User: Which surface of the Xenopus laevis DNA replication complex GINS protein PSF1 does this minibinder cover?

Target: MFCEKAIELIRELQRASDGQLPAFNEDGIRQILEEMKALYEQNQADVNEAKTEGRSDLIPTIKFRHCCLLRNRRCIVAYLYDRLLRIRALRWEYGSVLPSALRFHMSTEEMDWFNQYKRSLATYMRSLGGEEGLDITQDMKPPKSLYIEVRCLRDYGEFEIDDGTTILLKKNSQHFLPRWKCEQLIRQGVLEHVLS

Starting binder: MDEEWLKKVIKYFPILMRIHLLKLVVVGLYKKLKKKASEEEKEEVKEEFEEAMEELDEADDIVMDEVLNPPGGGGFDFEEFLNEIDNS

Predicted structure:
Amino acid sequence: MFCEKAIELIRELQRASDGQLPAFNEDGIRQILEEMKALYEQNQADVNEAKTEGRSDLIPTIKFRHCCLLRNRRCIVAYLYDRLLRIRALRWEYGSVLPSALRFHMSTEEMDWFNQYKRSLATYMRSLGGEEGLDITQDMKPPKSLYIEVRCLRDYGEFEIDDGTTILLKKNSQHFLPRWKCEQLIRQGVLEHVLS
Amino acid sequence: MDEEWLKKVIKYFPILMRIHLLKLVVVGLYKKLKKKASEEEKEEVKEEFEEAMEELDEADDIVMDEVLNPPGGGGFDFEEFLNEIDNS
Repeated sequence: MFCEKAIELIRELQRASDGQLPAFNEDGIRQILEEMKALYEQNQADVNEAKTEGRSDLIPTIKFRHCCLLRNRRCIVAYLYDRLLRIRALRWEYGSVLPSALRFHMSTEEMDWFNQYKRSLATYMRSLGGEEGLDITQDMKPPKSLYIEVRCLRDYGEFEIDDGTTILLKKNSQHFLPRWKCEQLIRQGVLEHVLS
Repeated sequence: MDEEWLKKVIKYFPILMRIHLLKLVVVGLYKKLKKKASEEEKEEVKEEFEEAMEELDEADDIVMDEVLNPPGGGGFDFEEFLNEIDNS
């Protein structure tokens, strides 16, 4: 029926779990825009006929097509914006370097947006913390795993995790640690997030 | 995407990005001020934080409403036409 492609576009996102980013559906958007163009042109013709021929029987059909145009538009906007929110959350989950599989799913515009976002975020964190900066990514609540796998890039020494336990961070050792304990050390270049 | 209405909507996305970054700044400042505040000052710092966040949430809602309900859509205004019919 009308707006079926728009509904499918939204359902594609809904089927993906939090933290997942399906491939950008350029074909789906194009098809919705083509449907909108047809609806607009049909409506334009019917408005002209209603005015010139006094055909008030066309008014309900004009109303219906207008509602379809609005619904298709809102679905496209919701799709684009929801994807940006998911991409924003990826900065918080993976840091500044995304896995290639996720980058392959992003449009060129989405990748440009992500690069702008991460630069702006770094600038704000640096301005808030003075010379050393302030990592506020631990203070917002994006979607994230509680634990991540990390590799030590250099010797750091003993590091306290939850419940008072300590571990030894040695160069090239790998650990499965709480994200909030790791993010500062990842920023400092002591740890790196390992892609599973 | 080549549609004119979509180009207008996309220009709001940088504004939403700036509001988000301002929320992050407010959170960072709140945490910094909370650590330095006396016990008597902590409630005031919390109230100022909550007020600032509410103002930014309001700004976010205003921009998001414009994004989801763009005016006219570029071209003939079917809503204006239909409203004139209903009022006649």

Reply: A long, mostly helical one. The binder's first helix runs from target Leu33 past Tyr81 and Trp113 to Tyr124, its second meets target Val77, and its third covers target Val47, Ile59 and His66. All structures here are computed, and every verdict on binding comes from a predicted score for the interface, not a measurement. Each mutant is made from and compared with the template, the best design so far.

User: What does changing binder leucine 24 to phenylalanine do?

Reply: Predicted binding is about level, so the template stays. The ring keeps target Trp92 and Ile136 and adds Met140, but the pose shifts and binder His20 loses its hydrogen bond to target Tyr117.

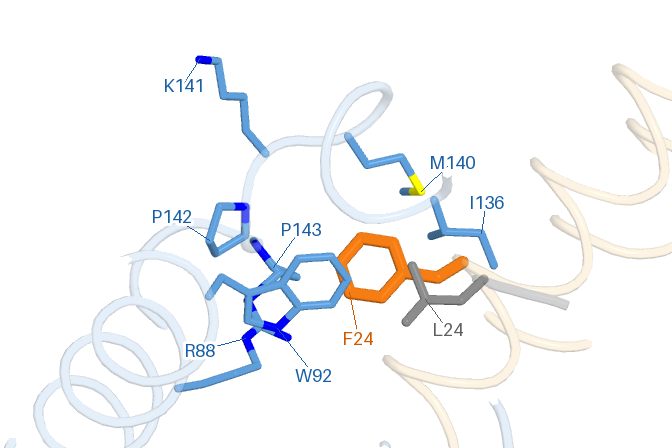
Leucine 24 to phenylalanine, old side chain gray and new orange, with target residues including Trp92, Ile136 and Met140 in blue. The close-ups each come from a single predicted structure, whose polar contacts are dashed; the text goes by what most predictions agree on, which may be fewer bonds.

User: And valine 27 to lysine, methionine 64 to tryptophan and asparagine 69 to tryptophan?

Reply: This mutant is inferior by the score and is dropped. The old residues respectively graze target Met140, touch Tyr81 and hydrogen-bond to Arg74. The mutant cannot be placed reliably, so its contacts offer no explanation.

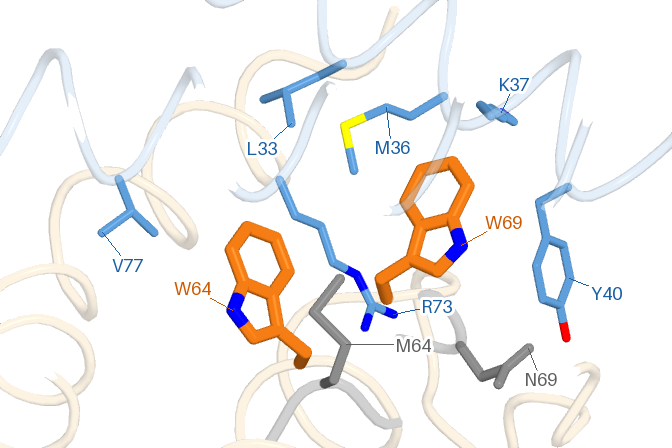
Asparagine 69 and methionine 64 to tryptophan near target Arg73 and Val77, with the old binder overlaid on the new pose.

User: What about isoleucine 10 to tryptophan?

Reply: It is predicted to bind more tightly and becomes the template. Isoleucine at this first-helix position has no steady partner, whereas tryptophan reaches target Leu80, Leu84, Glu109 and Glu110. The large ring probably spans a gap, burying the leucines and the glutamates' carbon chains.

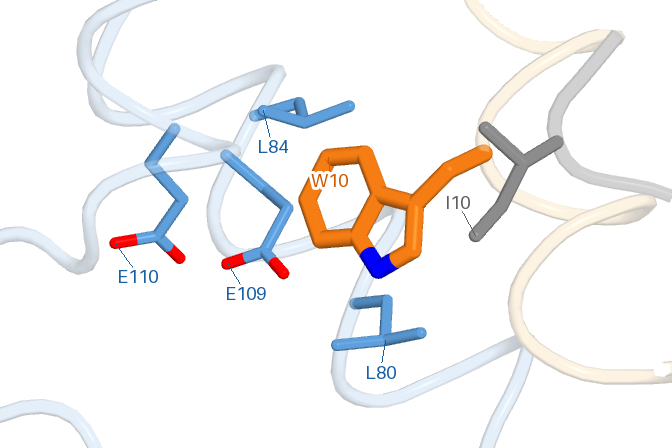
Isoleucine 10 to tryptophan, with target Leu80, Leu84, Glu109 and Glu110.

User: Glycine 72 to phenylalanine with phenylalanine 78 to proline?

Reply: The score hardly moves, and neither is kept. In the binder's loop, Phe72 gains target Met36, Leu69, Leu70 and Arg73. In its third helix, Pro78 keeps only target His66 from a broad patch. Gain and loss may cancel.

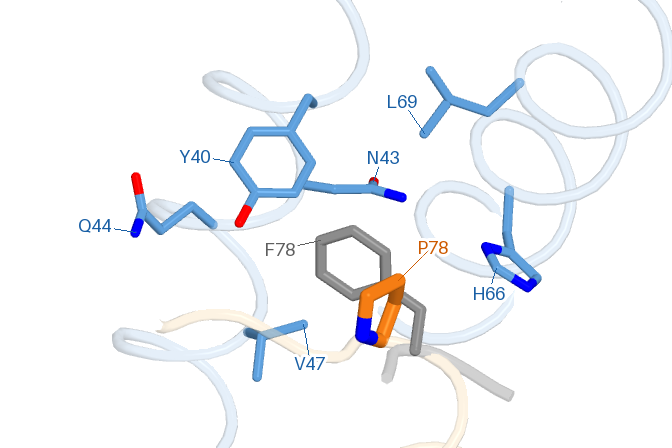
Phenylalanine 78 to proline, with target Tyr40, Val47 and His66.

User: Aspartate 2 to serine, phenylalanine 13 to leucine and leucine 21 to isoleucine?

Reply: The modelled interaction gets weaker, so the template stands. Serine hydrogen-bonds to the target backbone at Leu33 and Lys37, and binder Leu13 keeps the ring's partners, but binder Ile21 loses target Ser120 and Tyr124. No single substitution can be blamed.

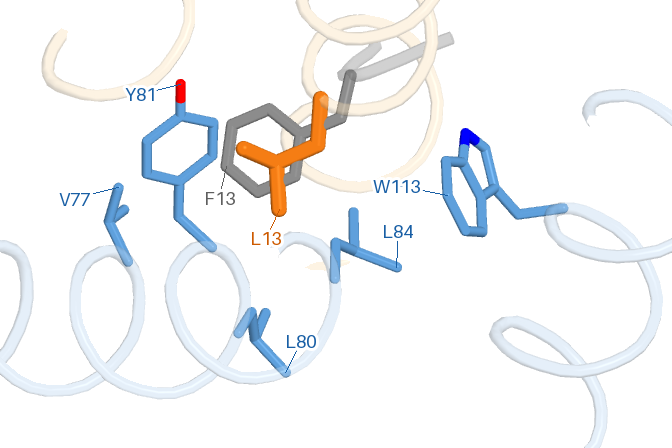
Phenylalanine 13 to leucine, with target Leu80, Tyr81 and Leu84.

User: How does histidine 20 to glutamine fare?

Reply: It is predicted to diminish binding and is discarded. Histidine, on the first helix, lies against target Arg88 and Tyr117 and hydrogen-bonds to both. Glutamine only brushes target Tyr81 and Arg88, so losing those bonds without replacement is the likely cost.

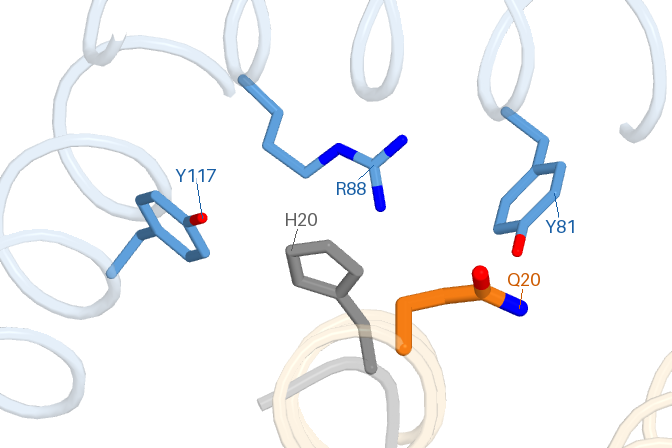
Histidine 20 to glutamine, with target Tyr81, Arg88 and Tyr117.

User: And histidine 20 to glutamine alongside phenylalanine 13 to leucine and leucine 22 to phenylalanine?

Reply: This mutant roughly ties with the template, which stays. Binder positions 13 and 22 keep their partners, while the glutamine now hydrogen-bonds to target Tyr81. That bond may compensate, though its effect is not isolated.

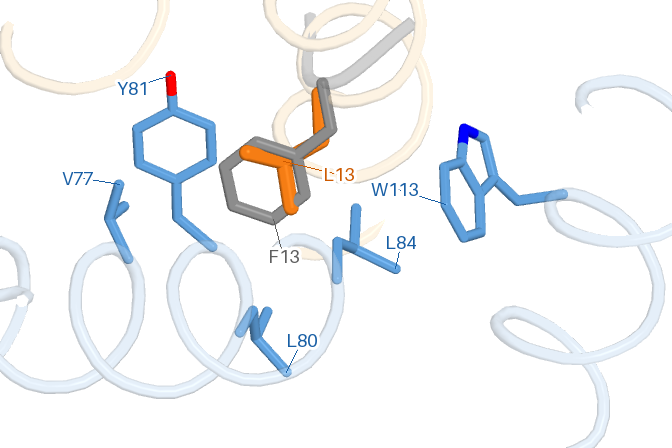
Phenylalanine 13 to leucine beside target Leu80, Tyr81 and Leu84.

User: Leucine 22 to methionine?

Reply: Predicted binding is much the same, and leucine stays. Contact with target Tyr124 fades to a graze, suggesting that this first-helix position contributes little.

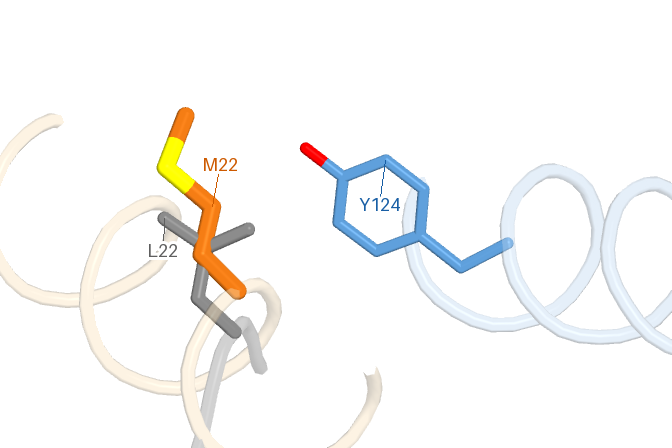
Leucine 22 to methionine, with target Tyr124.

User: Aspartate 2 to glutamine?

Reply: It is comparable by the score and is not kept. Aspartate skims target Leu33 and Lys37, while glutamine rests against Met36 and Lys37. The pose shifts, trading contacts elsewhere.

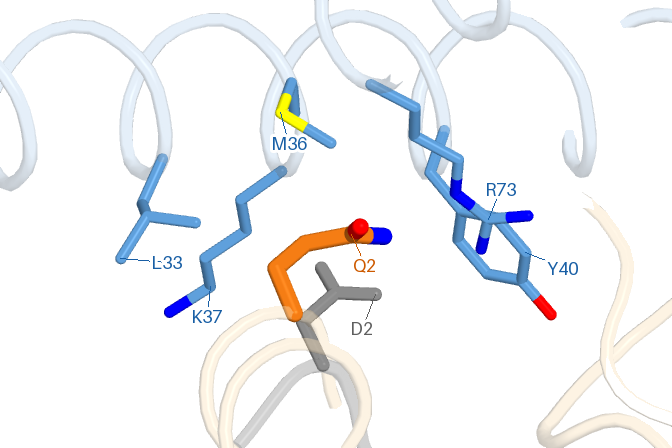
Aspartate 2 to glutamine near target Met36 and Lys37, with the old binder overlaid on the new pose.

User: Proline 14 to tyrosine with leucine 21 to isoleucine?

Reply: The pair is superior by the score, and both enter the template. Proline scarcely reaches target Trp113 and Gln116, whereas tyrosine lies against both and hydrogen-bonds to the Trp113 backbone. Removing proline may also steady the first helix. Isoleucine keeps target Tyr117, Ser120 and Leu121 but loses Tyr124. The two effects cannot be separated.

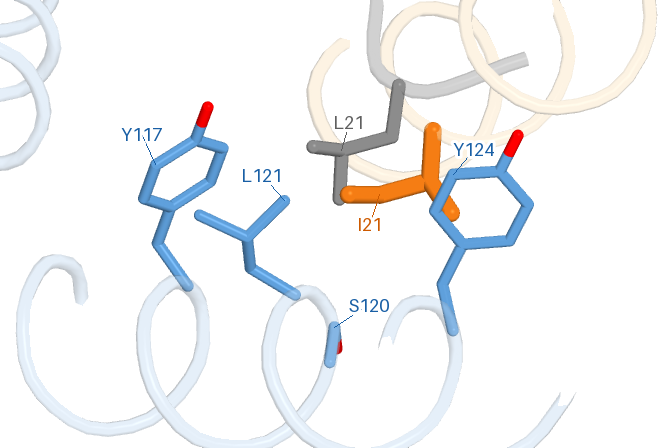
Leucine 21 to isoleucine, with target Tyr117, Ser120, Leu121 and Tyr124.

User: Tryptophan 10 to tyrosine with tyrosine 14 to isoleucine?

Reply: The modelled interaction holds steady, as does the template. In a shifted pose, tyrosine covers target Leu80, Leu84 and Glu109, and isoleucine meets target Trp113 and Gln116 without the hydrogen bond. Both sites seem to accept other bulky side chains.

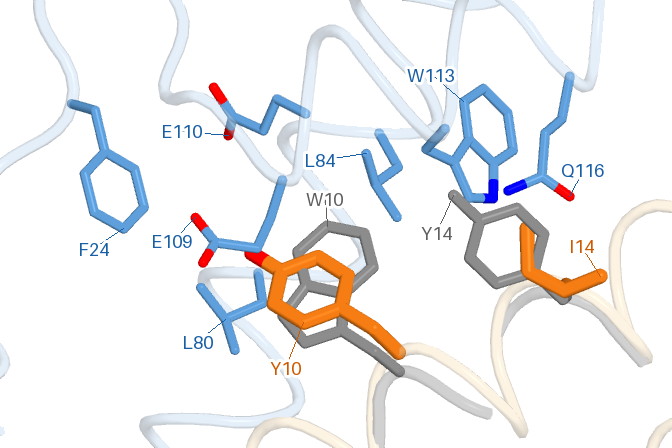
Tryptophan 10 to tyrosine and tyrosine 14 to isoleucine near target Leu84 and Trp113, with the old binder overlaid on the new pose.

User: Valine 67 to leucine, proline 70 to leucine and glycine 72 to phenylalanine?

Reply: Together they are predicted to boost binding, and all are carried forward. Binder Leu67, on the second helix, still touches target Val77. The two loop positions go from no steady contact to engagement: the Leu70 backbone hydrogen-bonds to target Arg73, and Phe72 settles against target Met36, Lys37 and Leu69. Binder Gly74 and Gly75 also gain backbone hydrogen bonds to target Tyr40. The trio plausibly anchors a loose loop and buries nonpolar surface.

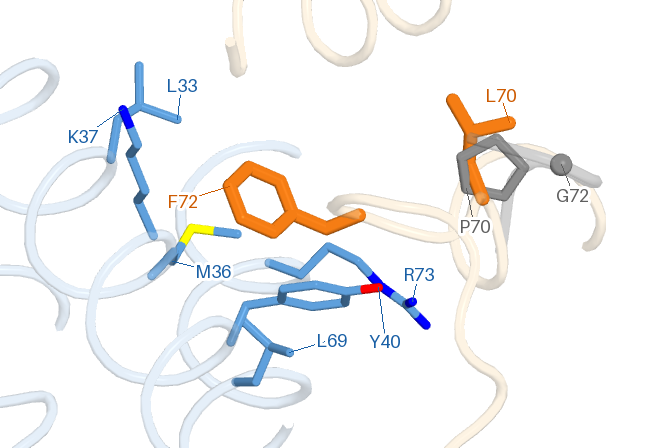
Glycine 72 to phenylalanine and proline 70 to leucine near target Met36, Leu69 and Arg73, with the old binder overlaid on the new pose.

User: Phenylalanine 13 to methionine with phenylalanine 78 to glycine?

Reply: No real change is predicted, and neither is adopted. Methionine keeps target Leu80, Tyr81 and Leu84, but glycine nearly abandons the patch around target Val47 and His66. The contacts do not explain why that is tolerated.

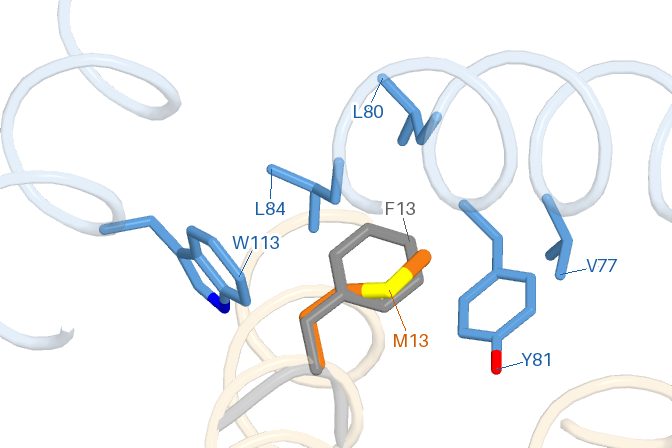
Phenylalanine 13 to methionine near target Leu80, Tyr81 and Leu84, with the old binder overlaid on the new pose.

User: Aspartate 2 to valine, phenylalanine 72 to tryptophan and leucine 82 to glutamine?

Reply: The score is about even, leaving the template in place. As the pose shifts, valine gains target Leu33, and tryptophan keeps target Met36 while exchanging Lys37 and Leu69 for Leu33, Tyr40 and Arg73. Glutamine gives up target Ile62, Lys63 and His66, perhaps offsetting any gain.

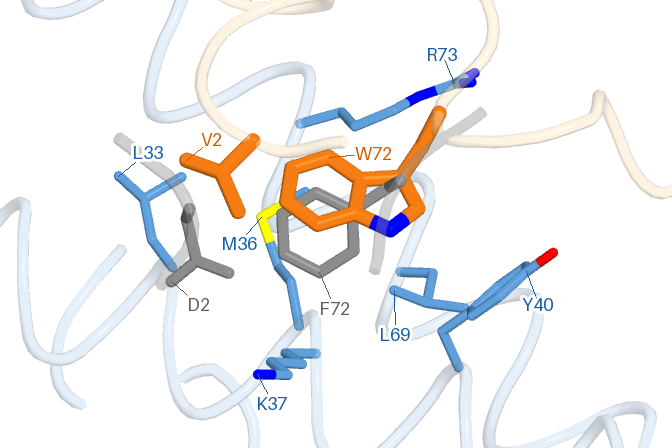
Phenylalanine 72 to tryptophan and aspartate 2 to valine, with target Leu33, Met36 and Tyr40.

User: Phenylalanine 13 to leucine by itself?

Reply: It is expected to bind about equally, so phenylalanine remains. Leucine loses target Leu80 but holds Tyr81 and Leu84, suggesting that a nonpolar side chain suffices here without a ring.

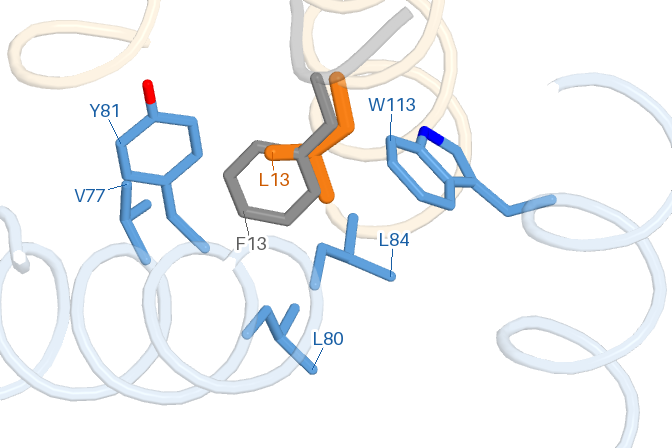
Phenylalanine 13 to leucine among target Leu80, Tyr81 and Leu84.

User: Aspartate 2 to alanine with methionine 17 to glutamine?

Reply: Modelled binding is similar, and the template is unchanged. Alanine picks up target Leu33. Glutamine loses target Gln116 but keeps Trp113 and Tyr117, adding hydrogen bonds to their backbones. Those may merely repay the cost of burying a polar group.

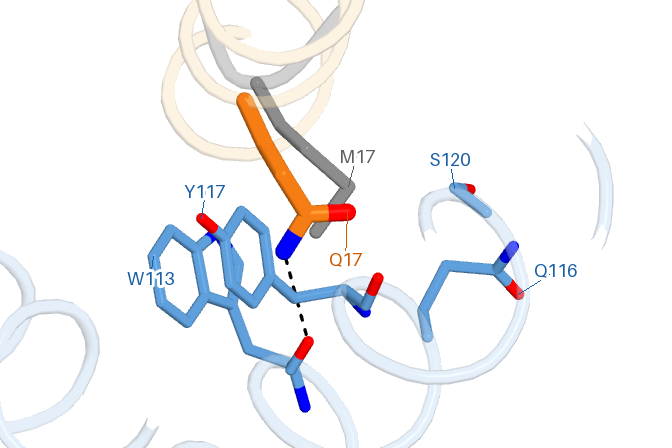
Methionine 17 to glutamine, with target Trp113, Gln116 and Tyr117.

User: Valine 25 to methionine?

Reply: This is neutral by the score, so valine stays. Both side chains meet target Tyr124, and the extra length finds no new partner.

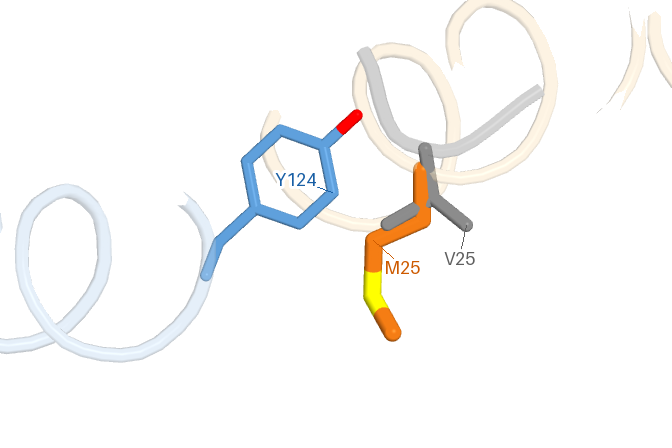
Valine 25 to methionine, with target Tyr124.

User: Phenylalanine 78 to leucine with serine 88 to asparagine?

Reply: Predicted affinity is about the same, and neither is retained. Leucine keeps target His66 but loses Tyr40, Asn43, Gln44 and Val47, so the ring appears dispensable. Binder position 88 has no steady contact either way.

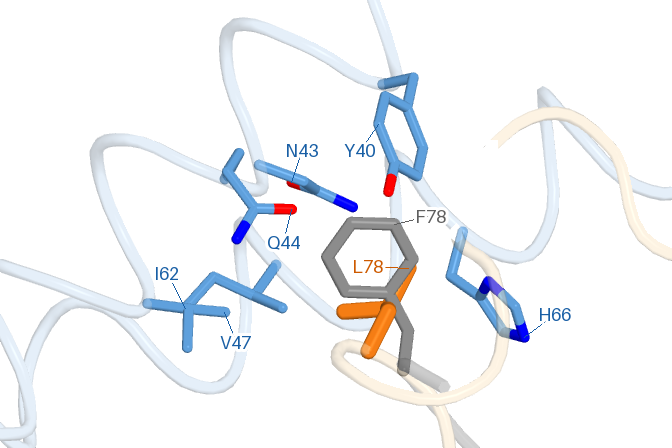
Phenylalanine 78 to leucine, with target Tyr40, Val47 and His66.

User: Which design is best overall?

Reply: The current template, which has a confidently modelled interface and is predicted to bind far more tightly than the start. It carries isoleucine 10 to tryptophan, proline 14 to tyrosine, leucine 21 to isoleucine, valine 67 to leucine, proline 70 to leucine and glycine 72 to phenylalanine.

Its sequence: MDEEWLKKVWKYFYILMRIHILKLVVVGLYKKLKKKASEEEKEEVKEEFEEAMEELDEADDIVMDELLNLPFGGGFDFEEFLNEIDNS

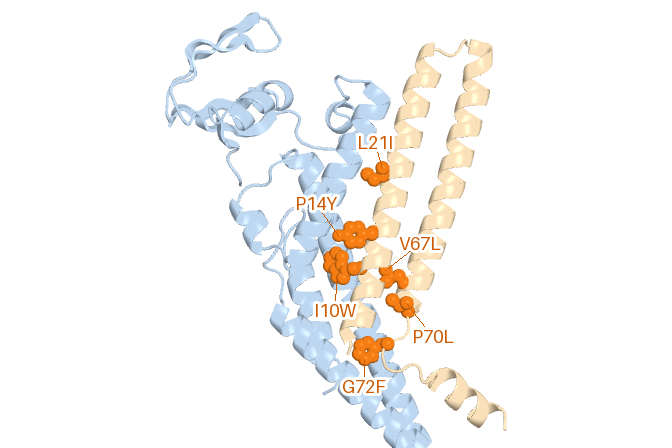
The final complex, target pale blue and binder pale orange, with side chains that differ from the start as orange spheres.

User: What does this target want from a binder?

Reply: The predictions favor a largely nonpolar first helix, with a large aromatic at binder position 10 against target Leu84 and Glu109, a hydrophobic residue at 13 against target Tyr81, and histidine at 20 bonding to target Arg88 and Tyr117. On the evidence of combined substitutions, they also favor a bulky residue in place of proline at 14, against target Trp113, and a loop with an aromatic at 72 beside target Met36 and backbone bonds to target Tyr40 and Arg73.

Binder position 78 tolerates smaller residues, and added bulk at 22, 24 or 25 brings no predicted gain. The predictions argue against removing the hydrogen bonds at binder position 20 without replacement, and against two binder combinations: Lys27 with Trp64 and Trp69, and Ser2 with Leu13 and Ile21.